# A nanobody against Streptomyces 3-hydroxybutyryl-CoA dehydrogenase

Target sequence: MSRDIRRVGVVGGGQMGAGIAEVCARAGLDTVVCEVDAVAARDRVAASLDRAVERGKLTRAAARDALDRMVFSGSLEDLADRQLVVEAVVENADAKTEIFTALDKIVEAPDAVLASNTSSLPVELSAPTPWDR

Starting nanobody: DVQLVESGGGLVQPGGSLRLSCAASGDISSFPIMGWYRQAPGKQRELVATINSRGSTSYADSVKGRFTISRDNAKNTVYLQMNSLRPEDTAVYYCNAVRRSSSGGLKKYWGQGTLVTVSS

The two are predicted to dock like this:
Amino acid sequence: MSRDIRRVGVVGGGQMGAGIAEVCARAGLDTVVCEVDAVAARDRVAASLDRAVERGKLTRAAARDALDRMVFSGSLEDLADRQLVVEAVVENADAKTEIFTALDKIVEAPDAVLASNTSSLPVELSAPTPWDR
Amino acid sequence: DVQLVESGGGLVQPGGSLRLSCAASGDISSFPIMGWYRQAPGKQRELVATINSRGSTSYADSVKGRFTISRDNAKNTVYLQMNSLRPEDTAVYYCNAVRRSSSGGLKKYWGQGTLVTVSS
């Protein structure tokens, strides 16, 4: 029996993490992105949403609403209340291990899901076209 | 219910400095994230700087080295110190605060904005 996932966290605001976060926010999820350069991560998402609006794939209002559901932070501690956290840092086993170890201590709900960017998200999402180059 | 009030905007010459203040109607030590956004006429709102409850900060590339965000929990106030101002910094500046709601989400609060004009 799955729970309704409404609060998502993403670790990493690079190309992959920004794309995952954008898809979650466009699907209506409350999304927190943890990235050291949090402002750059927001700019990356905003630029991607702008491109979707320019192509007629998304209204300006929907793009604004998606960004409004997102919070960008430099601290993993801001993921404490997330029901699902997706790790999307570069492919480095030591870095991923450090992040999962930290998340295990930070995320408060015992039934929260911690997933890698190579795992399926709880919502069935199509290929992340908005984040393709 | 949180109210945010910005102050400190005004007209300043290029190279000048301003300090923006954002006074909150509640204890800001309980707000995980606060920040400053800006919006020039006809432009989208952009994030300028963020600060979390532990003092961790992030800045837009266009303001790094010139702007400093800080928080004073005793005064329930967040500041943006703006140095070496340029005409491109002209915008309405908005304070933003994020609080966890009792229903389990994050709720954003916005101030009314304070105008900064950088012009000779």
């Amino acid at each position: 029996m799955s729970r309704d996932i409404r609060r998502v966290g993403v670790v990493g605001g690079g190309q992959m993490g920004a794309g995952i976060a954008e898809v979650c926010a466009r699907a209506g999820l409350d999304t927190v992105v943890c990235e050291v350069d949090a402002v750059a991560a927001r700019d990356r998402v905003a630029a991607s949403l702008d491109r979707a609006v320019e192509r007629g794939k998304l209204t300006r209002a929907a793009a604004r609403d998606a960004l409004d559901r997102m919070v960008f932070s430099g601290s993993l501690e801001d993921l404490a209340d997330r029901q699902l956290v997706v790790e999307a840092v570069v492919e480095n086993a030591d870095a991923k291990t450090e992040i999962f170890t930290a998340l295990d201590k930070i995320v408060e709900a015992p039934d929260a899901v911690l997933a890698s960017n190579t795992s399926s998200l709880p919502v069935e999402l199509s290929a992340p076209t908005p984040w393709d180059r | 219910d949180v109210q945010l009030v910005e102050s400190g905007g005004g007209l300043v010459q290029p190279g000048g400095s301003l300090r923006l203040s954002c006074a909150a109607s509640g204890d800001i030590s309980s707000f995980p994230i606060m920040g400053w956004y800006r919006q020039a006429p006809g432009k989208q709102r952009e994030l300028v700087a963020t600060i979390n409850s532990r003092g961790s900060t992030s800045y837009a590339d266009s303001v790094k080295g010139r702007f400093t965000i800080s928080r004073d929990n005793a005064k329930n106030t967040v500041y943006l110190q703006m140095n070496s101002l340029r005409p491109e910094d002209t915008a309405v500046y908005y304070c933003n605060a994020v609080r966890r709601s009792s229903s389990g989400g994050l709720k954003k609060y916005w101030g009314q904005g304070t105008l900064v004009t950088v012009s000779s």

The site on this enzyme spans strands carrying R7, D30, V32 and V71, a stretch from V36 to R42, and an acidic patch around E77, D78 and D81. The nanobody meets it with all three CDR loops and part of its framework. Numbering is sequential along each chain, rather than by an antibody scheme.

All structures and outcomes here are computed, and none is measured in an experiment. Every change is in the nanobody, and each design is compared with the reference, the best design so far, which is initially the starting sequence.

## CDR3 and the charged residues opposite

What does G104N do?

Prediction: The design underperforms in silico. In the reference, the backbone of G104 hydrogen-bonds to target R7, whereas the asparagine version has no reliable placement on the target. Glycine may allow a backbone shape or close approach that a side chain hinders.

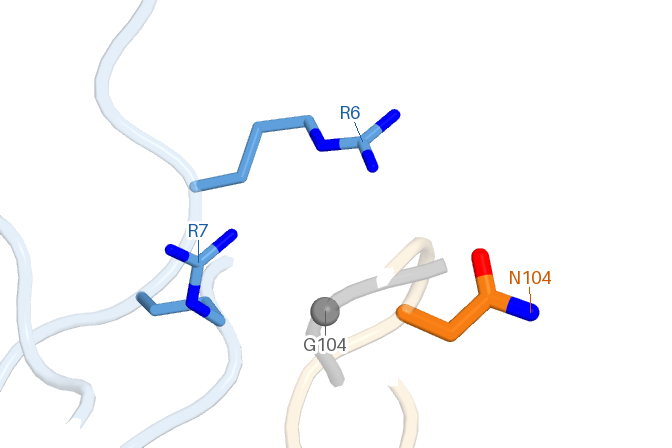
G104N overlaid on the reference's pose near target R6 and R7, with the old side chain in gray, the new one in orange and target residues in blue. Dashes in these pictures mark polar contacts in a single prediction; a bond that most other predictions lack is treated as absent in the text.

How does R100K fare?

Prediction: It is predicted to weaken binding. R100 forms a salt bridge with target D81, and with lysine the binding pose becomes uncertain. The charge is unchanged, so arginine's longer reach and broad hydrogen-bonding end may be what matters.

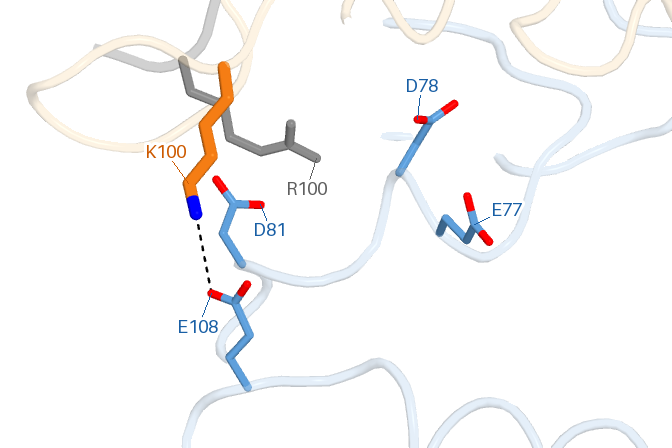
R100K with target E77, D78, D81 and E108.

## CDR1 and CDR2

What happens with N52S+S58V in CDR2?

Prediction: The pair underperforms in silico. N52 only grazes target S75 and D78, while S58 hydrogen-bonds to the backbone of target A38 and V39. The new design has no dependable pose. Losing the S58 hydroxyl is a plausible cause, but the changes cannot be separated here.

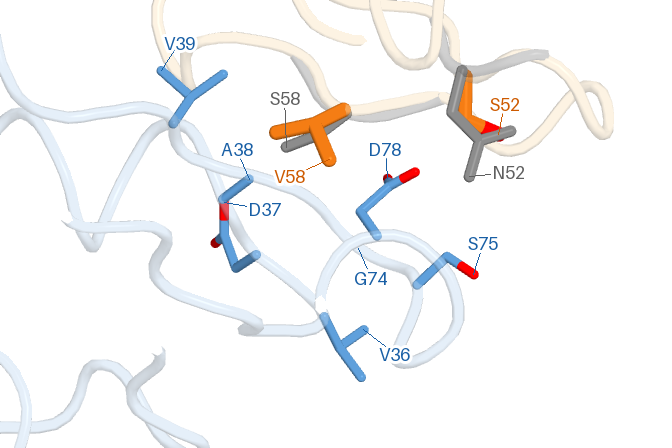
N52S+S58V overlaid on the reference's pose, with target V36 to V39, G74, S75 and D78.

What comes of P32S+S56G?

Prediction: This design outperforms the reference by a wide margin in silico and replaces it. In CDR1, P32 hardly reaches target D78, but serine hydrogen-bonds to it. Position 56 in CDR2 has no consistent contact before or after.

Elsewhere, Q44 gains packing against target R60, S58 a hydrogen bond to target D37, and R100 a salt bridge to target E108. I33 loses its packing on target V71 and D78, and the nanobody's D61 no longer sits near the like-charged target D37. The whole interface seems to resettle, and neither change can take the credit alone.

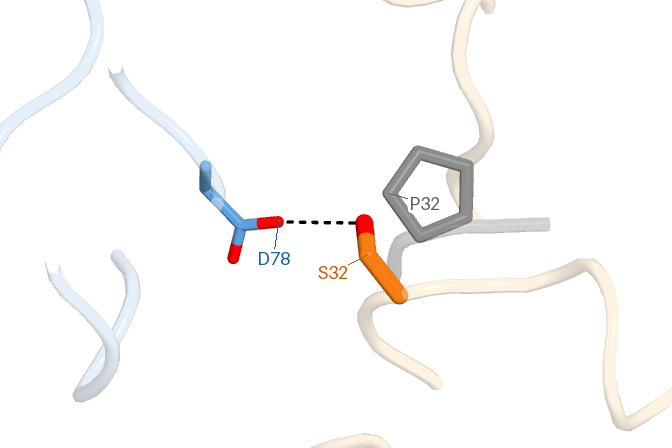
P32S with target D78.

What is the effect of S32T+T57I?

Prediction: The design performs about the same in silico, and the reference stays. Threonine at 32 keeps a hydroxyl but only brushes target D78, and isoleucine at 57 in CDR2 gives up a faint contact with target V36. The serine's hydrogen bond may therefore be dispensable, unless the second change offsets its loss.

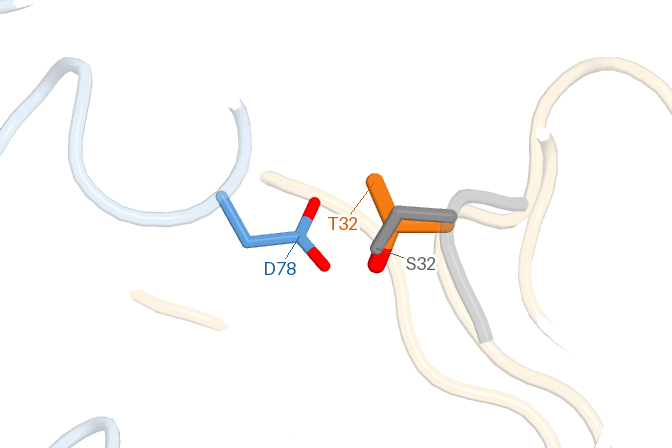
S32T with target D78.

## CDR3 along the target's strands

How does L106V compare?

Prediction: It is predicted to weaken binding greatly. L106 packs against target V32 and V71, and the valine design finds no convincing pose. Valine is also hydrophobic, but it is shorter and branches next to the backbone, so it probably cannot reach this patch as well.

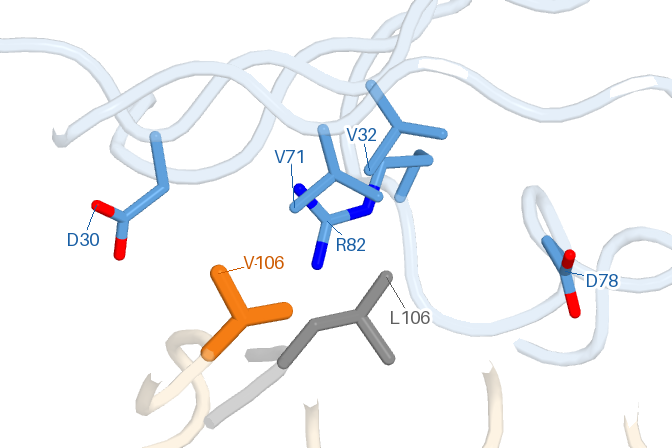
L106V with target D30, V32, V71, D78 and R82.

And L106M?

Prediction: Methionine is predicted to strengthen binding, and this design becomes the reference. Where leucine lies against target V32 and V71, methionine lies against target V71 and D78. Together with the valine result, this suggests that a long, flexible nonpolar side chain suits the surface.

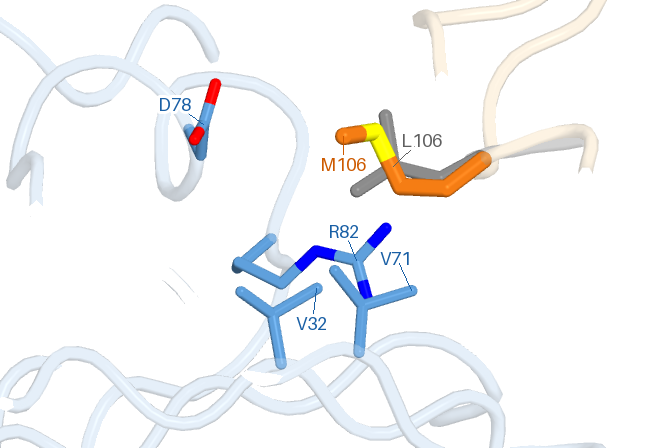
L106M with target V32, V71, D78 and R82.

What does G104Y+G105H do?

Prediction: The design badly underperforms in silico. In the current reference, G104 skims target R7 and D81, and the backbone of G105 hydrogen-bonds to target D81. With rings at both positions, no trustworthy pose emerges. Crowding of a closely fitted loop is likely, though either change could be responsible.

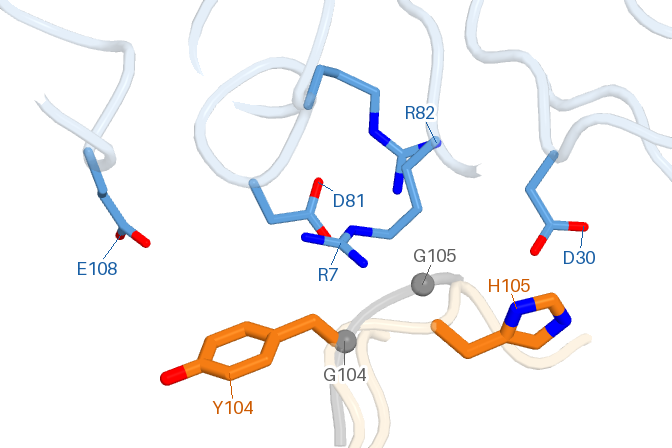
G104Y+G105H with target R7, D30, D81, R82 and E108.

## CDR2 and the middle of CDR3

What happens with S58F?

Prediction: A large weakening of binding is predicted. S58 nestles against target D37 and A38 and hydrogen-bonds to the backbone of target A38 and V39. Phenylalanine leaves the pose unresolved, probably because it is bulky and has no hydroxyl to offer.

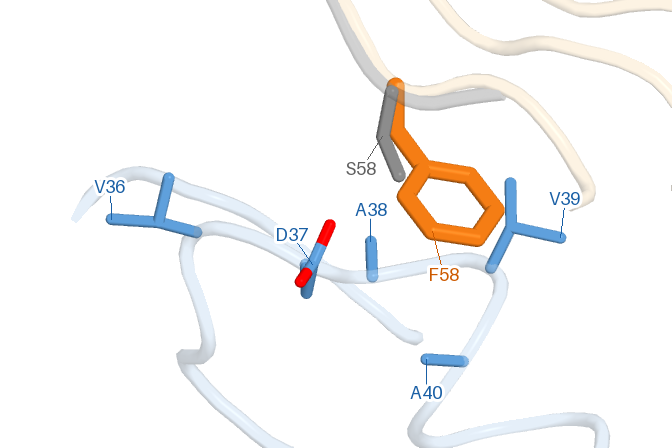
S58F overlaid on the reference's pose, with target V36 to A40.

How does S101E in CDR3 fare?

Prediction: It outperforms the reference in silico and is carried forward. Neither serine nor glutamate makes a lasting contact with the target, although the nanobody's K108 gains a hydrogen bond to the backbone of target L67. The effect may be indirect, perhaps through the shape of CDR3, and the contacts do not establish its cause.

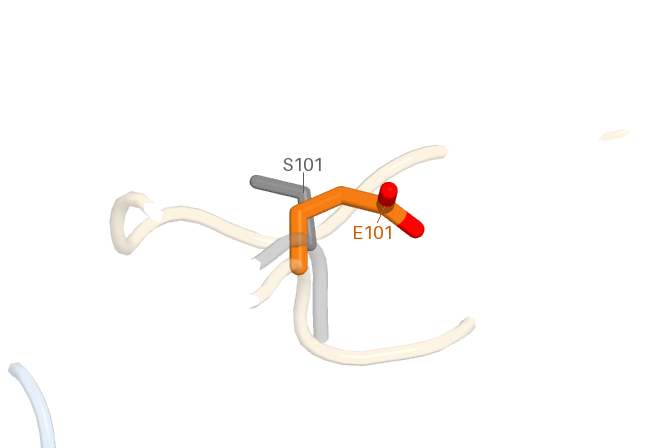
S101E, with no target residue near enough to be drawn.

What comes of S58A?

Prediction: Alanine underperforms in silico. It still packs against target D37, but loses serine's packing on target A38 and its hydrogen bonds to target D37 and the A38 and V39 backbone. M106, whose contact with target V71 comes and goes, regains it here. Since alanine adds no bulk, the hydroxyl itself appears useful.

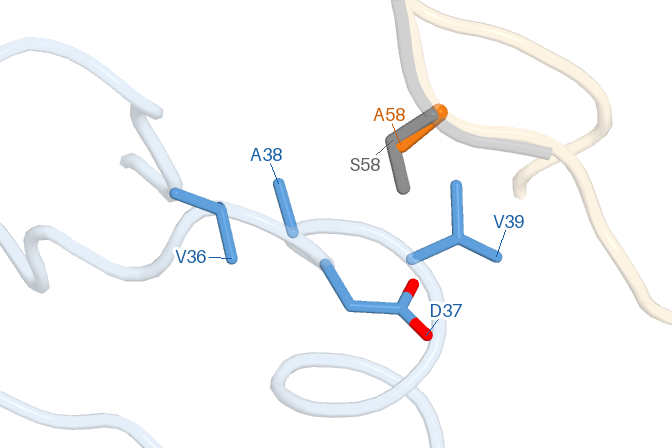
S58A with target V36 to V39.

What is the effect of Y59R+G105F?

Prediction: The pair is predicted to weaken binding sharply. In the reference, Y59 in CDR2 lightly touches target D37 and V39, and G105 makes its backbone hydrogen bond to target D81. The altered nanobody cannot be placed with confidence. A ring at 105 is again suspect, but the arginine may also contribute.

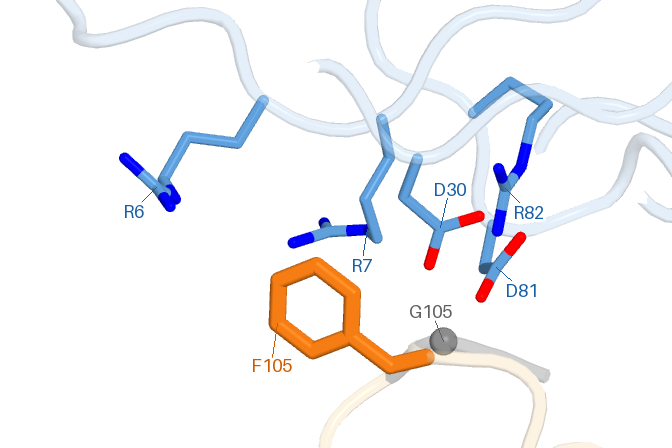
G105F overlaid on the reference's pose, with target R6, R7, D30, D81 and R82.

How does G105H compare on its own?

Prediction: It heavily underperforms in silico. The backbone hydrogen bond to target D81 disappears, leaving only glancing contacts with target R7, D30 and D81. A ring here probably keeps the loop from lying close. That could account for both earlier pairs involving 105, without showing that their other changes are harmless.

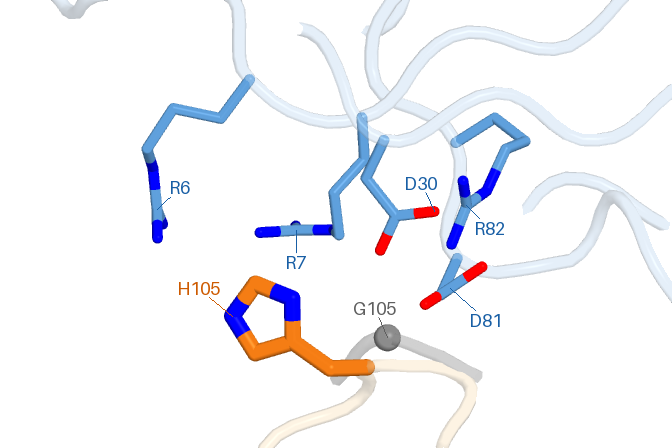
G105H with target R6, R7, D30, D81 and R82.

## Around the target's V71 to E77

What does N52L do?

Prediction: Binding is predicted to weaken greatly. N52 makes only marginal contact with target G74, yet the leucine design has no reliable pose. So light a contact does not explain the loss. Asparagine may help shape CDR2, which would also fit the N52S+S58V result.

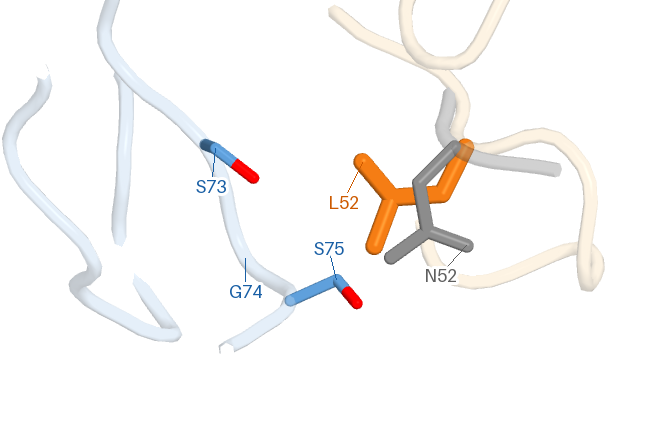
N52L overlaid on the reference's pose, with target S73, G74 and S75.

What happens with R54K in CDR2?

Prediction: Binding is predicted to be essentially unchanged, so the reference stays. Lysine keeps arginine's salt bridge to target E77, and M106 again picks up target V71. Unlike position 100, this one seems to accept either positive side chain.

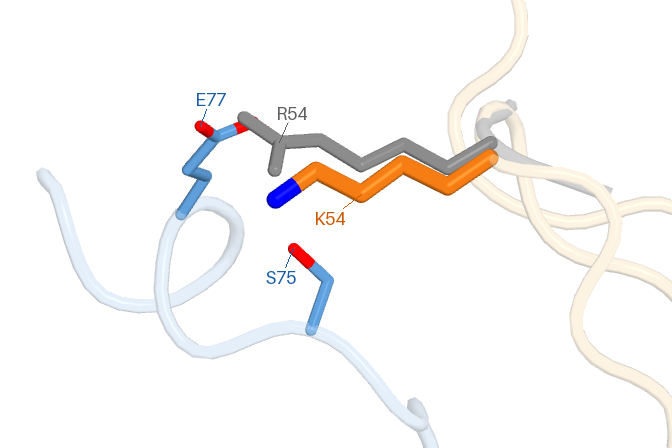
R54K with target S75 and E77.

How does V98T in CDR3 fare?

Prediction: The design underperforms by a wide margin in silico. Threonine packs against target V71 just as valine does, and Q44 gains a hydrogen bond to target D50, so the contacts alone do not explain the drop. Swapping a methyl for a hydroxyl may leave a polar group poorly satisfied beside a hydrophobic surface.

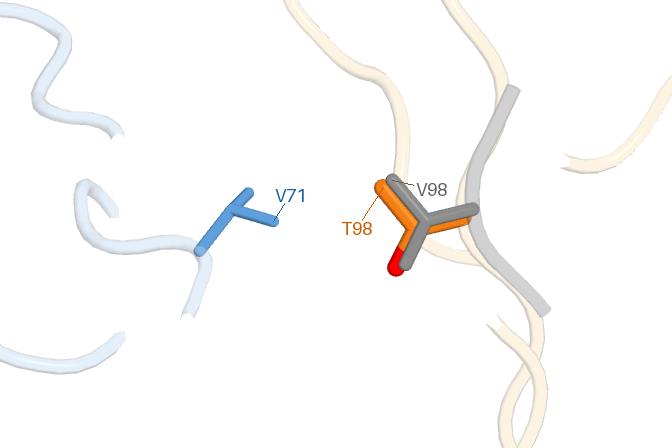
V98T with target V71.

## The whole interface

The best design overall carries P32S+S56G+S101E+L106M. It far outperforms the starting nanobody in silico, and its interface is predicted with confidence.

Final nanobody: DVQLVESGGGLVQPGGSLRLSCAASGDISSFSIMGWYRQAPGKQRELVATINSRGGTSYADSVKGRFTISRDNAKNTVYLQMNSLRPEDTAVYYCNAVRRESSGGMKKYWGQGTLVTVSS

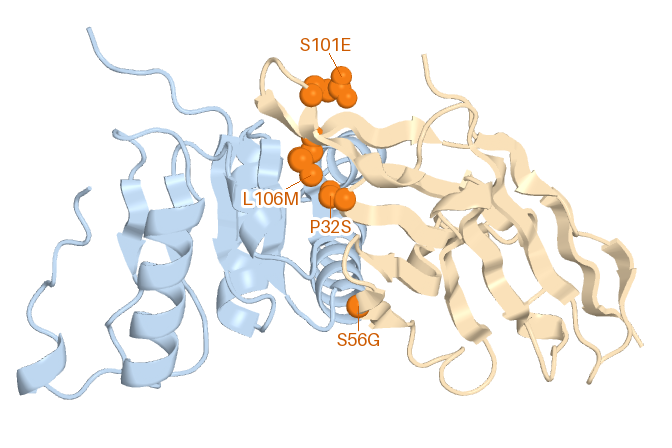
The final complex, with the target in pale blue, the nanobody in pale orange and side chains that differ from the start as orange spheres.

Over the target's strands, the predictions favor nonpolar side chains: valine at 98 against target V71, and methionine at 106 reaching toward target D78. Against the target's D37 to V39, they favor a small hydroxyl side chain, serine, at 58.

The target's acidic residues are best met by arginine at 100, now paired with target E108, either arginine or lysine at 54 for target E77, and glycine at 105, whose backbone bonds to target D81. Serine at 32 bonds to target D78, though its benefit is seen only together with G56. Glutamate at 101 is favored without touching the target.

Other modelled contacts go untested. I33 rests on target S73, framework residues Y37 and L47 on target R42, L47 also on target V39, and Q44 on target R60. K108 hydrogen-bonds to the backbone of target L67, D68 and M70.

The predictions argue against adding bulk at glycines 104 and 105, shortening 106 to valine, making 98 polar, removing the hydroxyl at 58, or placing lysine at 100 or leucine at 52.